# Design review: a nanobody against ClpS

The target is the bacterial ATP-dependent Clp protease adapter protein ClpS.

Target sequence: MYKVLMLNDDYTPMDFVVHILLKYFQKSEDEAVQIMLNVHQTGVGICGVYSFEIAETKVMQVIDDAKRNEHPLQCTLEKE

Starting nanobody, numbered sequentially rather than by an antibody scheme: EVQLVESGGGLVQAGGSLRLSCVASGIDVEDSVLAWYRQPPGNERDWVATILEQSTYYADSVKGRFTVSRDNAKNTLYLQMNSLEPEDTATYYCWDYMRDIWGQGTLVTVSS

The predicted pose of the binder on its target:
């Protein structure tokens, strides 16, 4: 199983991070806000844990959405 | 010191409206991530609404009936509650996500 990680940066809006968590990671709105704040305050947060293929797809979706919206948001995966 | 003070609760008939206020000191509501929670009698606190930058988020049970907003000049968070139902009876709290600071709460009782 692989963790999908989101990295903080000083430029991506907080509400865009919440949008990503809602759209791709099936978080409730309250949970998404809490994960976003954890990323903001600590530098990195876990968006979810998935099989390699699913985790890779989610990372690609996040990066594509961020690029379309001109945000530098970084997302990666790490073996659990 | 950061402080959040709720007001505006009371007794209201089903179908009625109330507006709750949360006055902040020690922080600016404009730069904060703030939420309303409620605790029905004998139950856990439930999330109601959050305001974050230019976005608002709502629990499904209140969507279309409740509106969260803020007035930066008065440093105040609001919850406009319309079409109230007995199930909305609870103590309502405002909360600062970043500082983990709660207000004292304001009681809303909705009678049928």
């Amino acid at each position: 199983m692989y963790k999908v990680l989101m990295l903080n940066d000083d430029y991506t809006p907080m509400d865009f991070v919440v949008h990503i968590l809602l759209k791709y990671f099936q978080k409730s709105e309250d949970e998404a806000v809490q994960i976003m704040l954890n990323v903001h305050q600590t530098g990195v947060g876990i968006c979810g844990v998935y099989s390699f293929e699913i985790a890779e797809t989610k990372v690609m979706q996040v990066i594509d959405d961020a690029k379309r919206n001109e945000h530098p948001l970084q997302c990666t995966l790490e073996k659990e | 010191e950061v402080q959040l003070v709720e007001s505006g609760g009371g007794l209201v008939q089903a179908g009625g409206s109330l507006r709750l206020s949360c006055v902040a000191s020690g922080i600016d509501v404009e730069d904060s991530v703030l939420a309303w929670y409620r605790q029905p009698p004998g139950n856990e606190r439930d999330w109601v609404a959050t305001i974050l930058e230019q976005s608002t988020y709502y629990a499904d049970s209140v969507k279309g009936r409740f509106t969260v907003s803020r007035d930066n000049a008065k440093n105040t968070l609001y919850l406009q509650m319309n079409s109230l139902e007995p199930e909305d009876t609870a103590t309502y709290y405002c909360w600062d996500y970043m500082r983990d600071i709660w207000g004292q709460g304001t009681l809303v009782t909705v009678s049928s």

All structures and effects on binding here are computed predictions, not measurements.

## CDR1 and CDR3

The first variant carries V33F in CDR1; relative to the starting design, predicted binding deteriorates. The binder's Val33 rests against target Leu37, whereas the phenylalanine variant cannot be placed reliably on ClpS. The ring may be too large for the site. The starting design remains the parent.

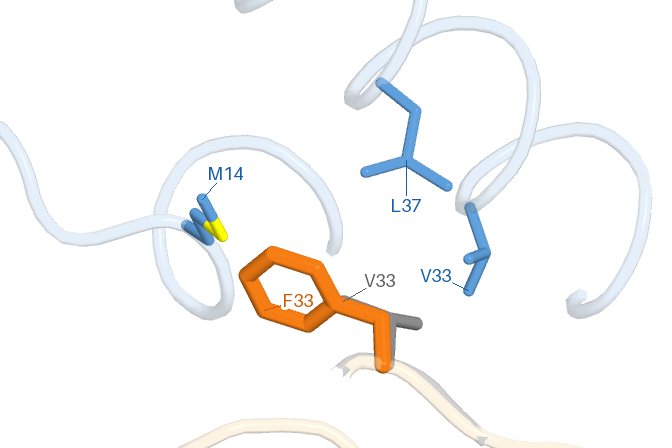
V33F laid onto the parent's pose, with the old side chain gray, the new one orange, and target Met14, Val33 and Leu37 blue. The close-ups each come from a single predicted structure, whose polar contacts are dashed; only those that persist from model to model count as bonds in the text.

Modelling V33A with D100K in CDR3 suggests essentially unchanged binding, and neither mutation is kept. Ala33 gives up target Leu37 and only grazes target Met14, while binder position 100 has no lasting contact before or after. The binder's Glu53 also loses its hydrogen bonds to the target backbone, which hints that they are dispensable.

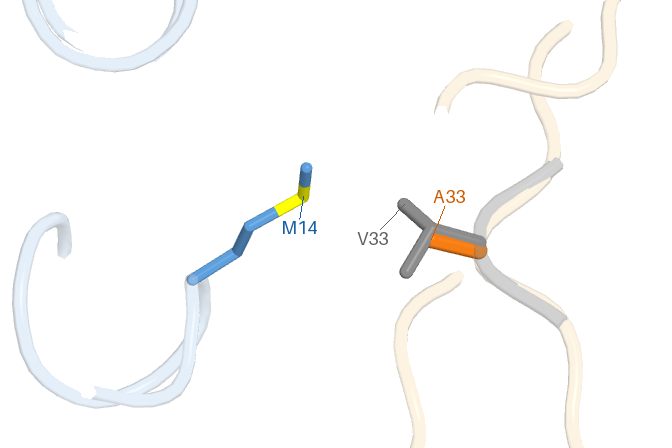
V33A beside target Met14, with the parent laid onto the new pose.

## CDR2, CDR3 and the target helices

Owing to Y57F in CDR2 and M98F in CDR3, the predicted complex strengthens greatly. Phe57 keeps the tyrosine's contacts with target Val18, Leu22, Glu29 and Val33 and adds Asp15 and His19. Binder residue 98 moves from target Leu37 to His40. A ring without a hydroxyl may sit better on the largely nonpolar patch between the helices, but either mutation could account for the gain. Both enter the parent.

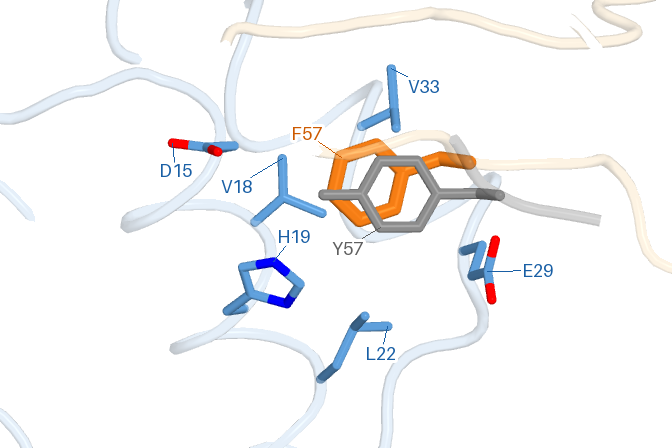
Y57F among target Asp15, Val18, His19, Leu22, Glu29 and Val33.

With L52W in CDR2, the binder's predicted hold is far looser. Leu52 lies against target Met14, Asp15 and Met36, and tryptophan leaves no dependable binding mode, probably because the indole has too little room. The parent stands.

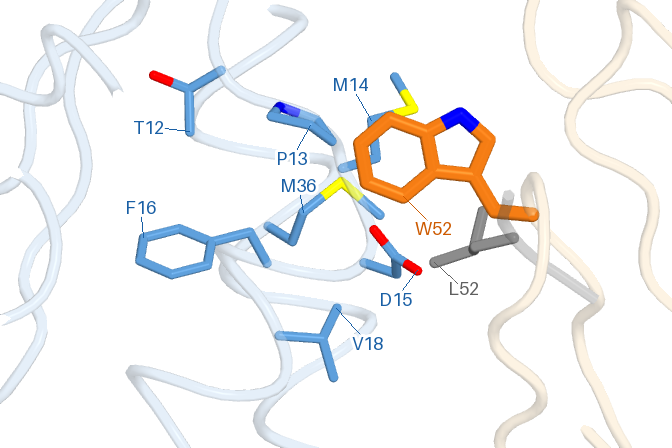
L52W laid onto the parent's pose, near target residues including Met14, Asp15 and Met36.

For F57L with Y58F, both in CDR2, predicted binding deteriorates sharply relative to the parent, and the pair is dropped. No trustworthy complex emerges. Binder Tyr58 bonds to target Glu29 through its backbone, which phenylalanine preserves, so losing the broad packing of the Phe57 ring is the likelier cause, though this variant does not isolate it.

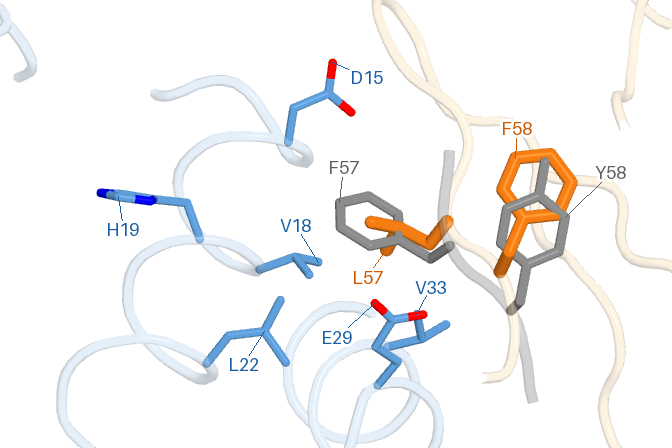
F57L and Y58F with target Asp15, Val18, His19, Leu22, Glu29 and Val33.

Modelling L52V suggests better binding, and Val52 joins the parent. Valine retains leucine's contacts with target Met14 and Asp15 but no longer reaches Met36. A shorter nonpolar side chain may let CDR2 settle more comfortably against the start of the helix.

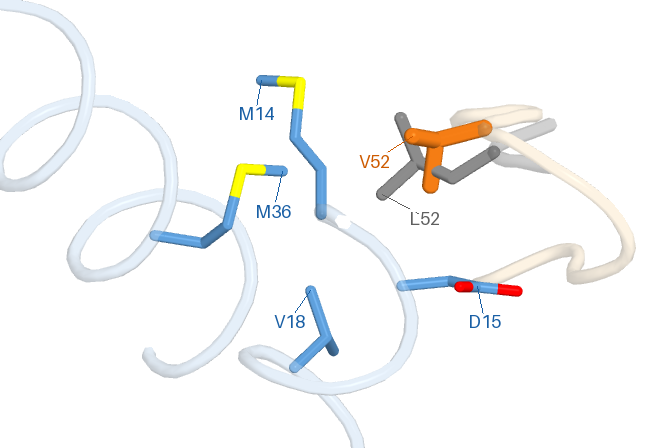
L52V with target Met14, Asp15, Val18 and Met36.

Owing to V52N, the modelled complex weakens severely, so valine stays. Its packing against target Met14 and Asp15 gives way to an uncertain placement of the whole binder. Asparagine is similar in size, which points to a cost for burying a polar amide here.

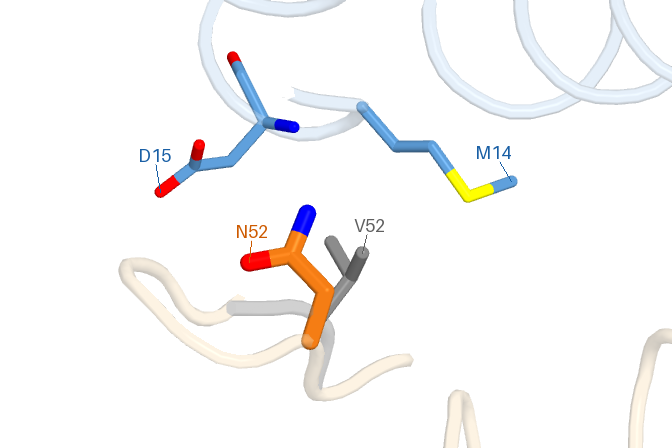
V52N laid onto the parent's pose beside target Met14 and Asp15.

## Around target His40 and Asp15

With Y97T in CDR3, the predicted hold is looser, and the mutation is set aside. Tyr97 lies against target Met14, Leu37 and His40 and hydrogen bonds to His40. Threonine keeps Leu37 and makes a backbone hydrogen bond to target Gln41, apparently too little to replace the ring. The binder's Trp95 also loses its contact with target Leu37.

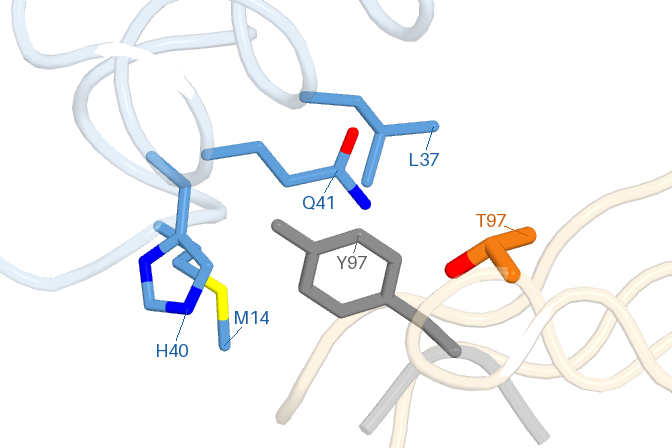
Y97T with target Met14, Leu37, His40 and Gln41.

For D28T in CDR1 with E53D in CDR2, predicted binding falls below the parent's, and neither is kept. Binder position 28 makes no stable contact in either form. Asp53 loses glutamate's contact with target Pro13 and gains hydrogen bonds to the backbone of target Met14 and Asp15, but its negative charge still sits near Asp15. The new bonds bring no net benefit, and the decline cannot be assigned to either mutation.

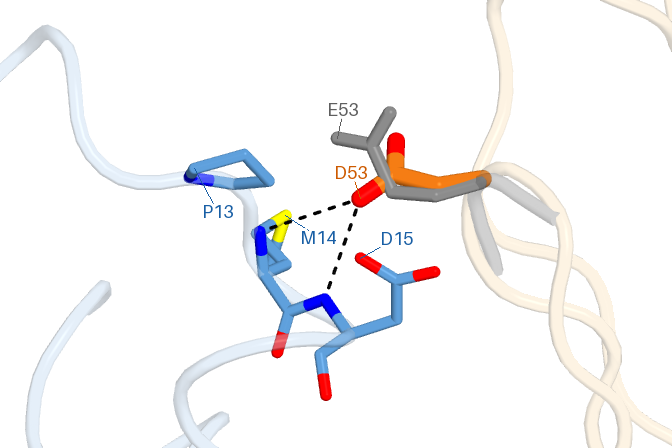
E53D beside target Pro13, Met14 and Asp15.

Modelling Y97M suggests much poorer binding, so tyrosine remains. Methionine touches target Val33 and Leu37, abandoning Met14 and His40, and binder Trp95 again parts from Leu37. Hydrophobic character alone seems a poor substitute for a ring that both packs and hydrogen bonds.

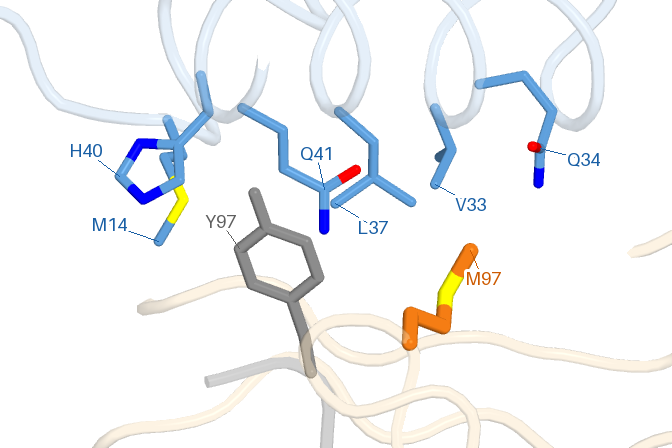
Y97M with target Met14, Val33, Gln34, Leu37, His40 and Gln41.

Owing to S55Y in CDR2, the predicted complex weakens greatly, and the parent is retained. Ser55 nestles against target Asp15 and hydrogen bonds to both Asp15 and His19. The tyrosine variant finds no convincing position on ClpS, plausibly because its hydroxyl sits at the far end of a bulky ring.

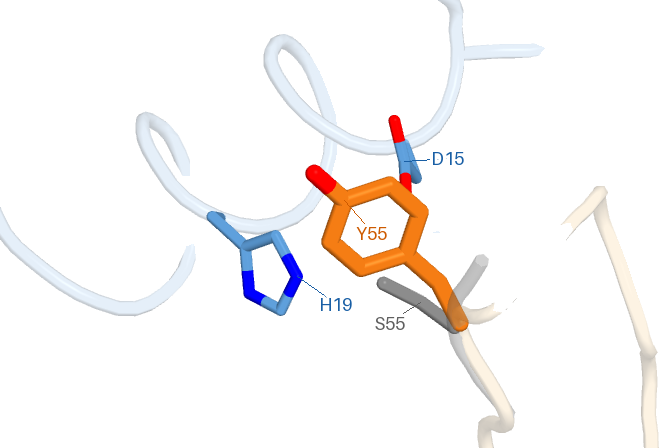
S55Y laid onto the parent's pose beside target Asp15 and His19.

With S55L, the expected hold is far looser, and serine stays. Leucine's side chain cannot hydrogen bond to target Asp15 or His19, and the binder's placement becomes unreliable. Lost polarity and added bulk could both contribute.

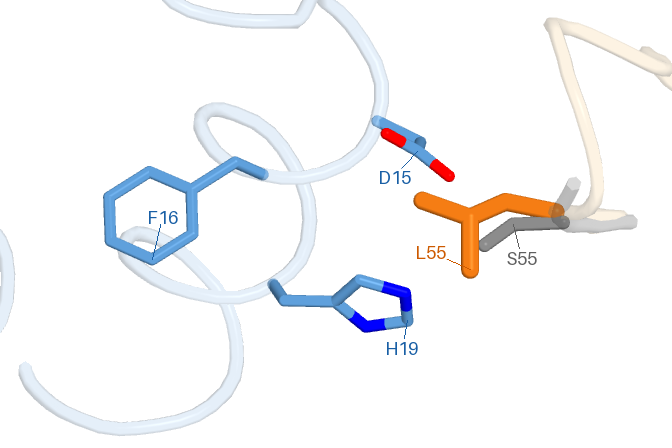
S55L laid onto the parent's pose near target Asp15, Phe16 and His19.

For Y97E, predicted binding deteriorates steeply relative to the parent, and the mutation is discarded. Glutamate hydrogen bonds to target Gln34 but keeps none of tyrosine's contacts with Met14, Leu37 or His40. A carboxylate probably suits this partly nonpolar surface poorly. As with threonine and methionine, binder Trp95 loses target Leu37, suggesting that Tyr97 also helps position its neighbour.

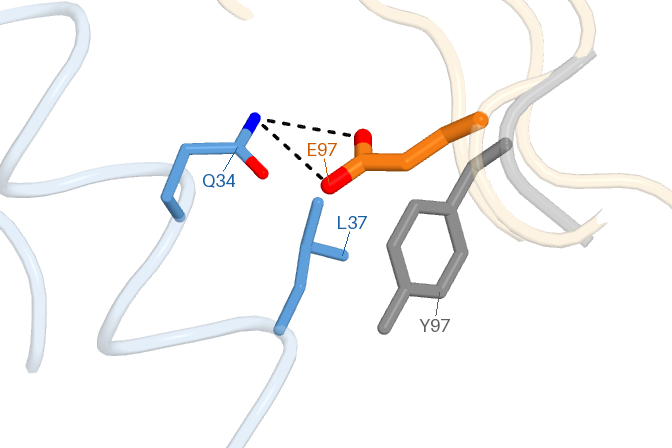
Y97E near target Gln34 and Leu37, with the parent laid onto the new pose.

## The CDR3 flanks and the CDR2 face

Modelling R99S in CDR3 suggests better binding, and Ser99 is carried forward. Neither arginine nor serine touches the target consistently, so the contacts do not explain the gain.

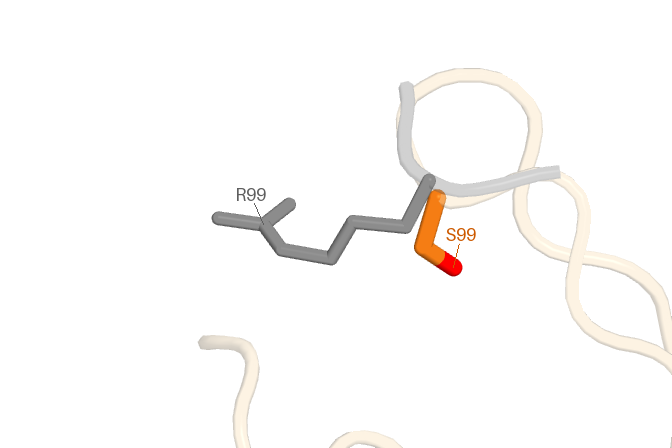
R99S, with no target residue close enough to be drawn.

With Y58V in CDR2, the predicted complex stays about as strong as before, and the parent keeps tyrosine. Both residues hydrogen bond to target Glu29 through the backbone, which probably explains the tolerance. This also supports F57L as the main liability in its earlier pairing with Y58F.

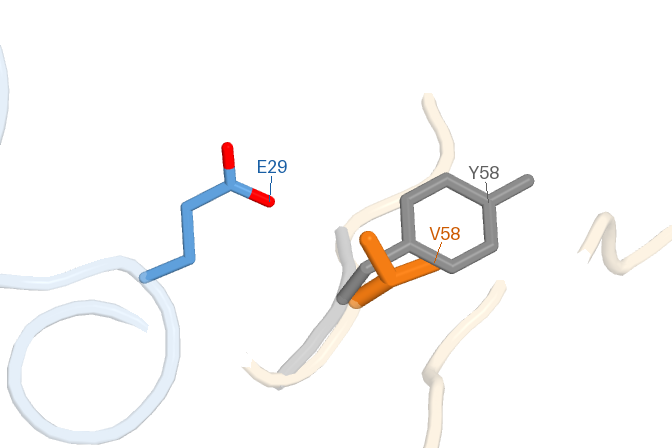
Y58V beside target Glu29.

The mutation S55R leaves the predicted hold far looser and is not adopted. Arginine could in principle pair with target Asp15, yet no credible bound arrangement replaces serine's bonds to Asp15 and His19. Aromatic, aliphatic and charged replacements all fare badly, so limited space is the simplest shared explanation.

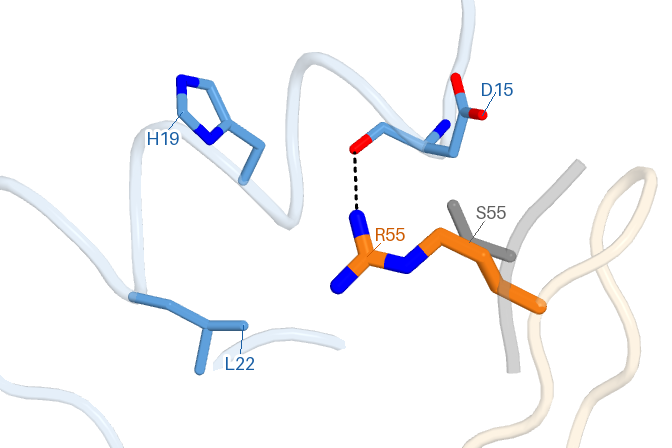
S55R with target Asp15, His19 and Leu22.

For E53F in CDR2 with W95I in CDR3, predicted binding drops far below the parent's, and both are rejected. Phe53 still touches target Pro13 and Asp15 and removes the like charge beside Asp15. However, Ile95 lacks tryptophan's contact with target Leu37, and binder Tyr97 loses both its packing and its hydrogen bond with target His40. Disruption of CDR3 may outweigh any electrostatic relief, although the two mutations are not tested separately.

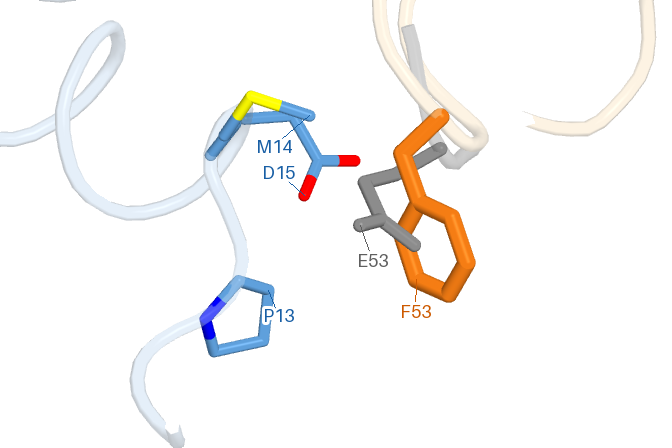
E53F beside target Pro13, Met14 and Asp15.

Modelling the reversion V52L suggests much poorer binding, so Val52 stays. Both side chains contact target Met14 and Asp15. With leucine, binder Glu53 gains hydrogen bonds to the target backbone while Phe57 loses target Asp15, consistent with extra bulk shifting CDR2. Leucine does not reach target Met36 here, so that contact alone is unlikely to explain its disadvantage.

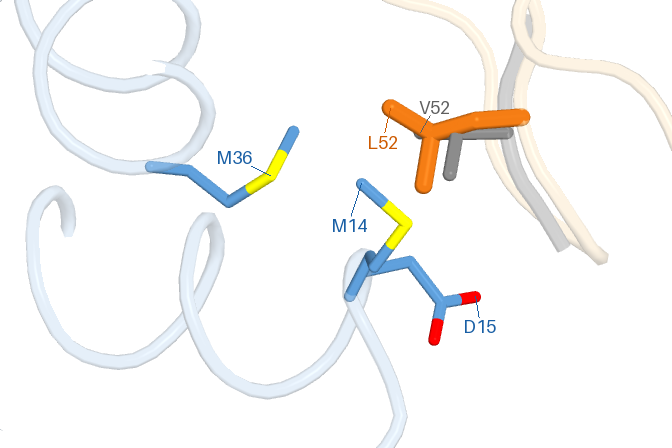
V52L with target Met14, Asp15 and Met36.

## The whole interface

The best design combines L52V, Y57F, M98F and R99S. It is predicted to bind far better than the starting nanobody, and its interface is modelled with confidence.

Final sequence: EVQLVESGGGLVQAGGSLRLSCVASGIDVEDSVLAWYRQPPGNERDWVATIVEQSTFYADSVKGRFTVSRDNAKNTLYLQMNSLEPEDTATYYCWDYFSDIWGQGTLVTVSS

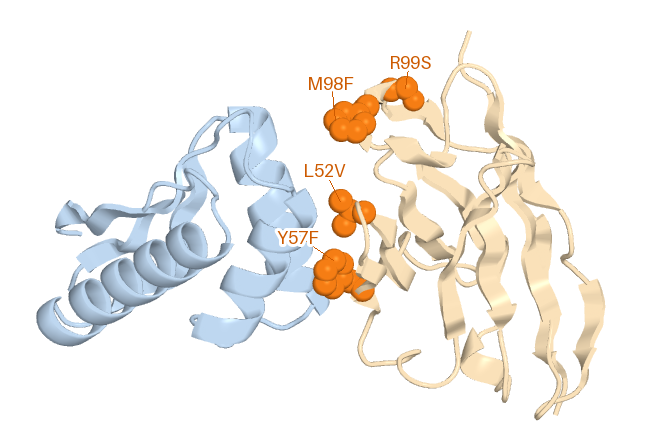
The final complex, with ClpS pale blue, the nanobody pale orange and the side chains that differ from the start as orange spheres.

In CDR2, the predictions favor compact residues beside a broad aromatic contact. Binder position 52 suits a small nonpolar valine against target Met14 and Asp15, and position 55 suits a serine that hydrogen bonds to target Asp15 and His19. Phe57 covers the patch around target Val18, Leu22 and Val33. Binder position 58 contributes through its backbone and tolerates valine.

In CDR3, they favor aromatics around target Leu37 and His40. The evidence is clearest for Tyr97, since Trp95 and Phe98, like Phe57, are varied only in pairs. Serine is preferred to arginine at binder position 99, for reasons the contacts leave open. In the framework, Trp47 rests on target Glu29 and Asp30 and Lys63 forms a salt bridge with Glu29, though neither is tested.

The predictions argue against a bulky ring at binder position 33, larger or polar residues at 52, large side chains at 55, and changes that pull Tyr97 away from target His40. They also give no reason to trade these contacts for extra hydrogen bonds from binder position 53.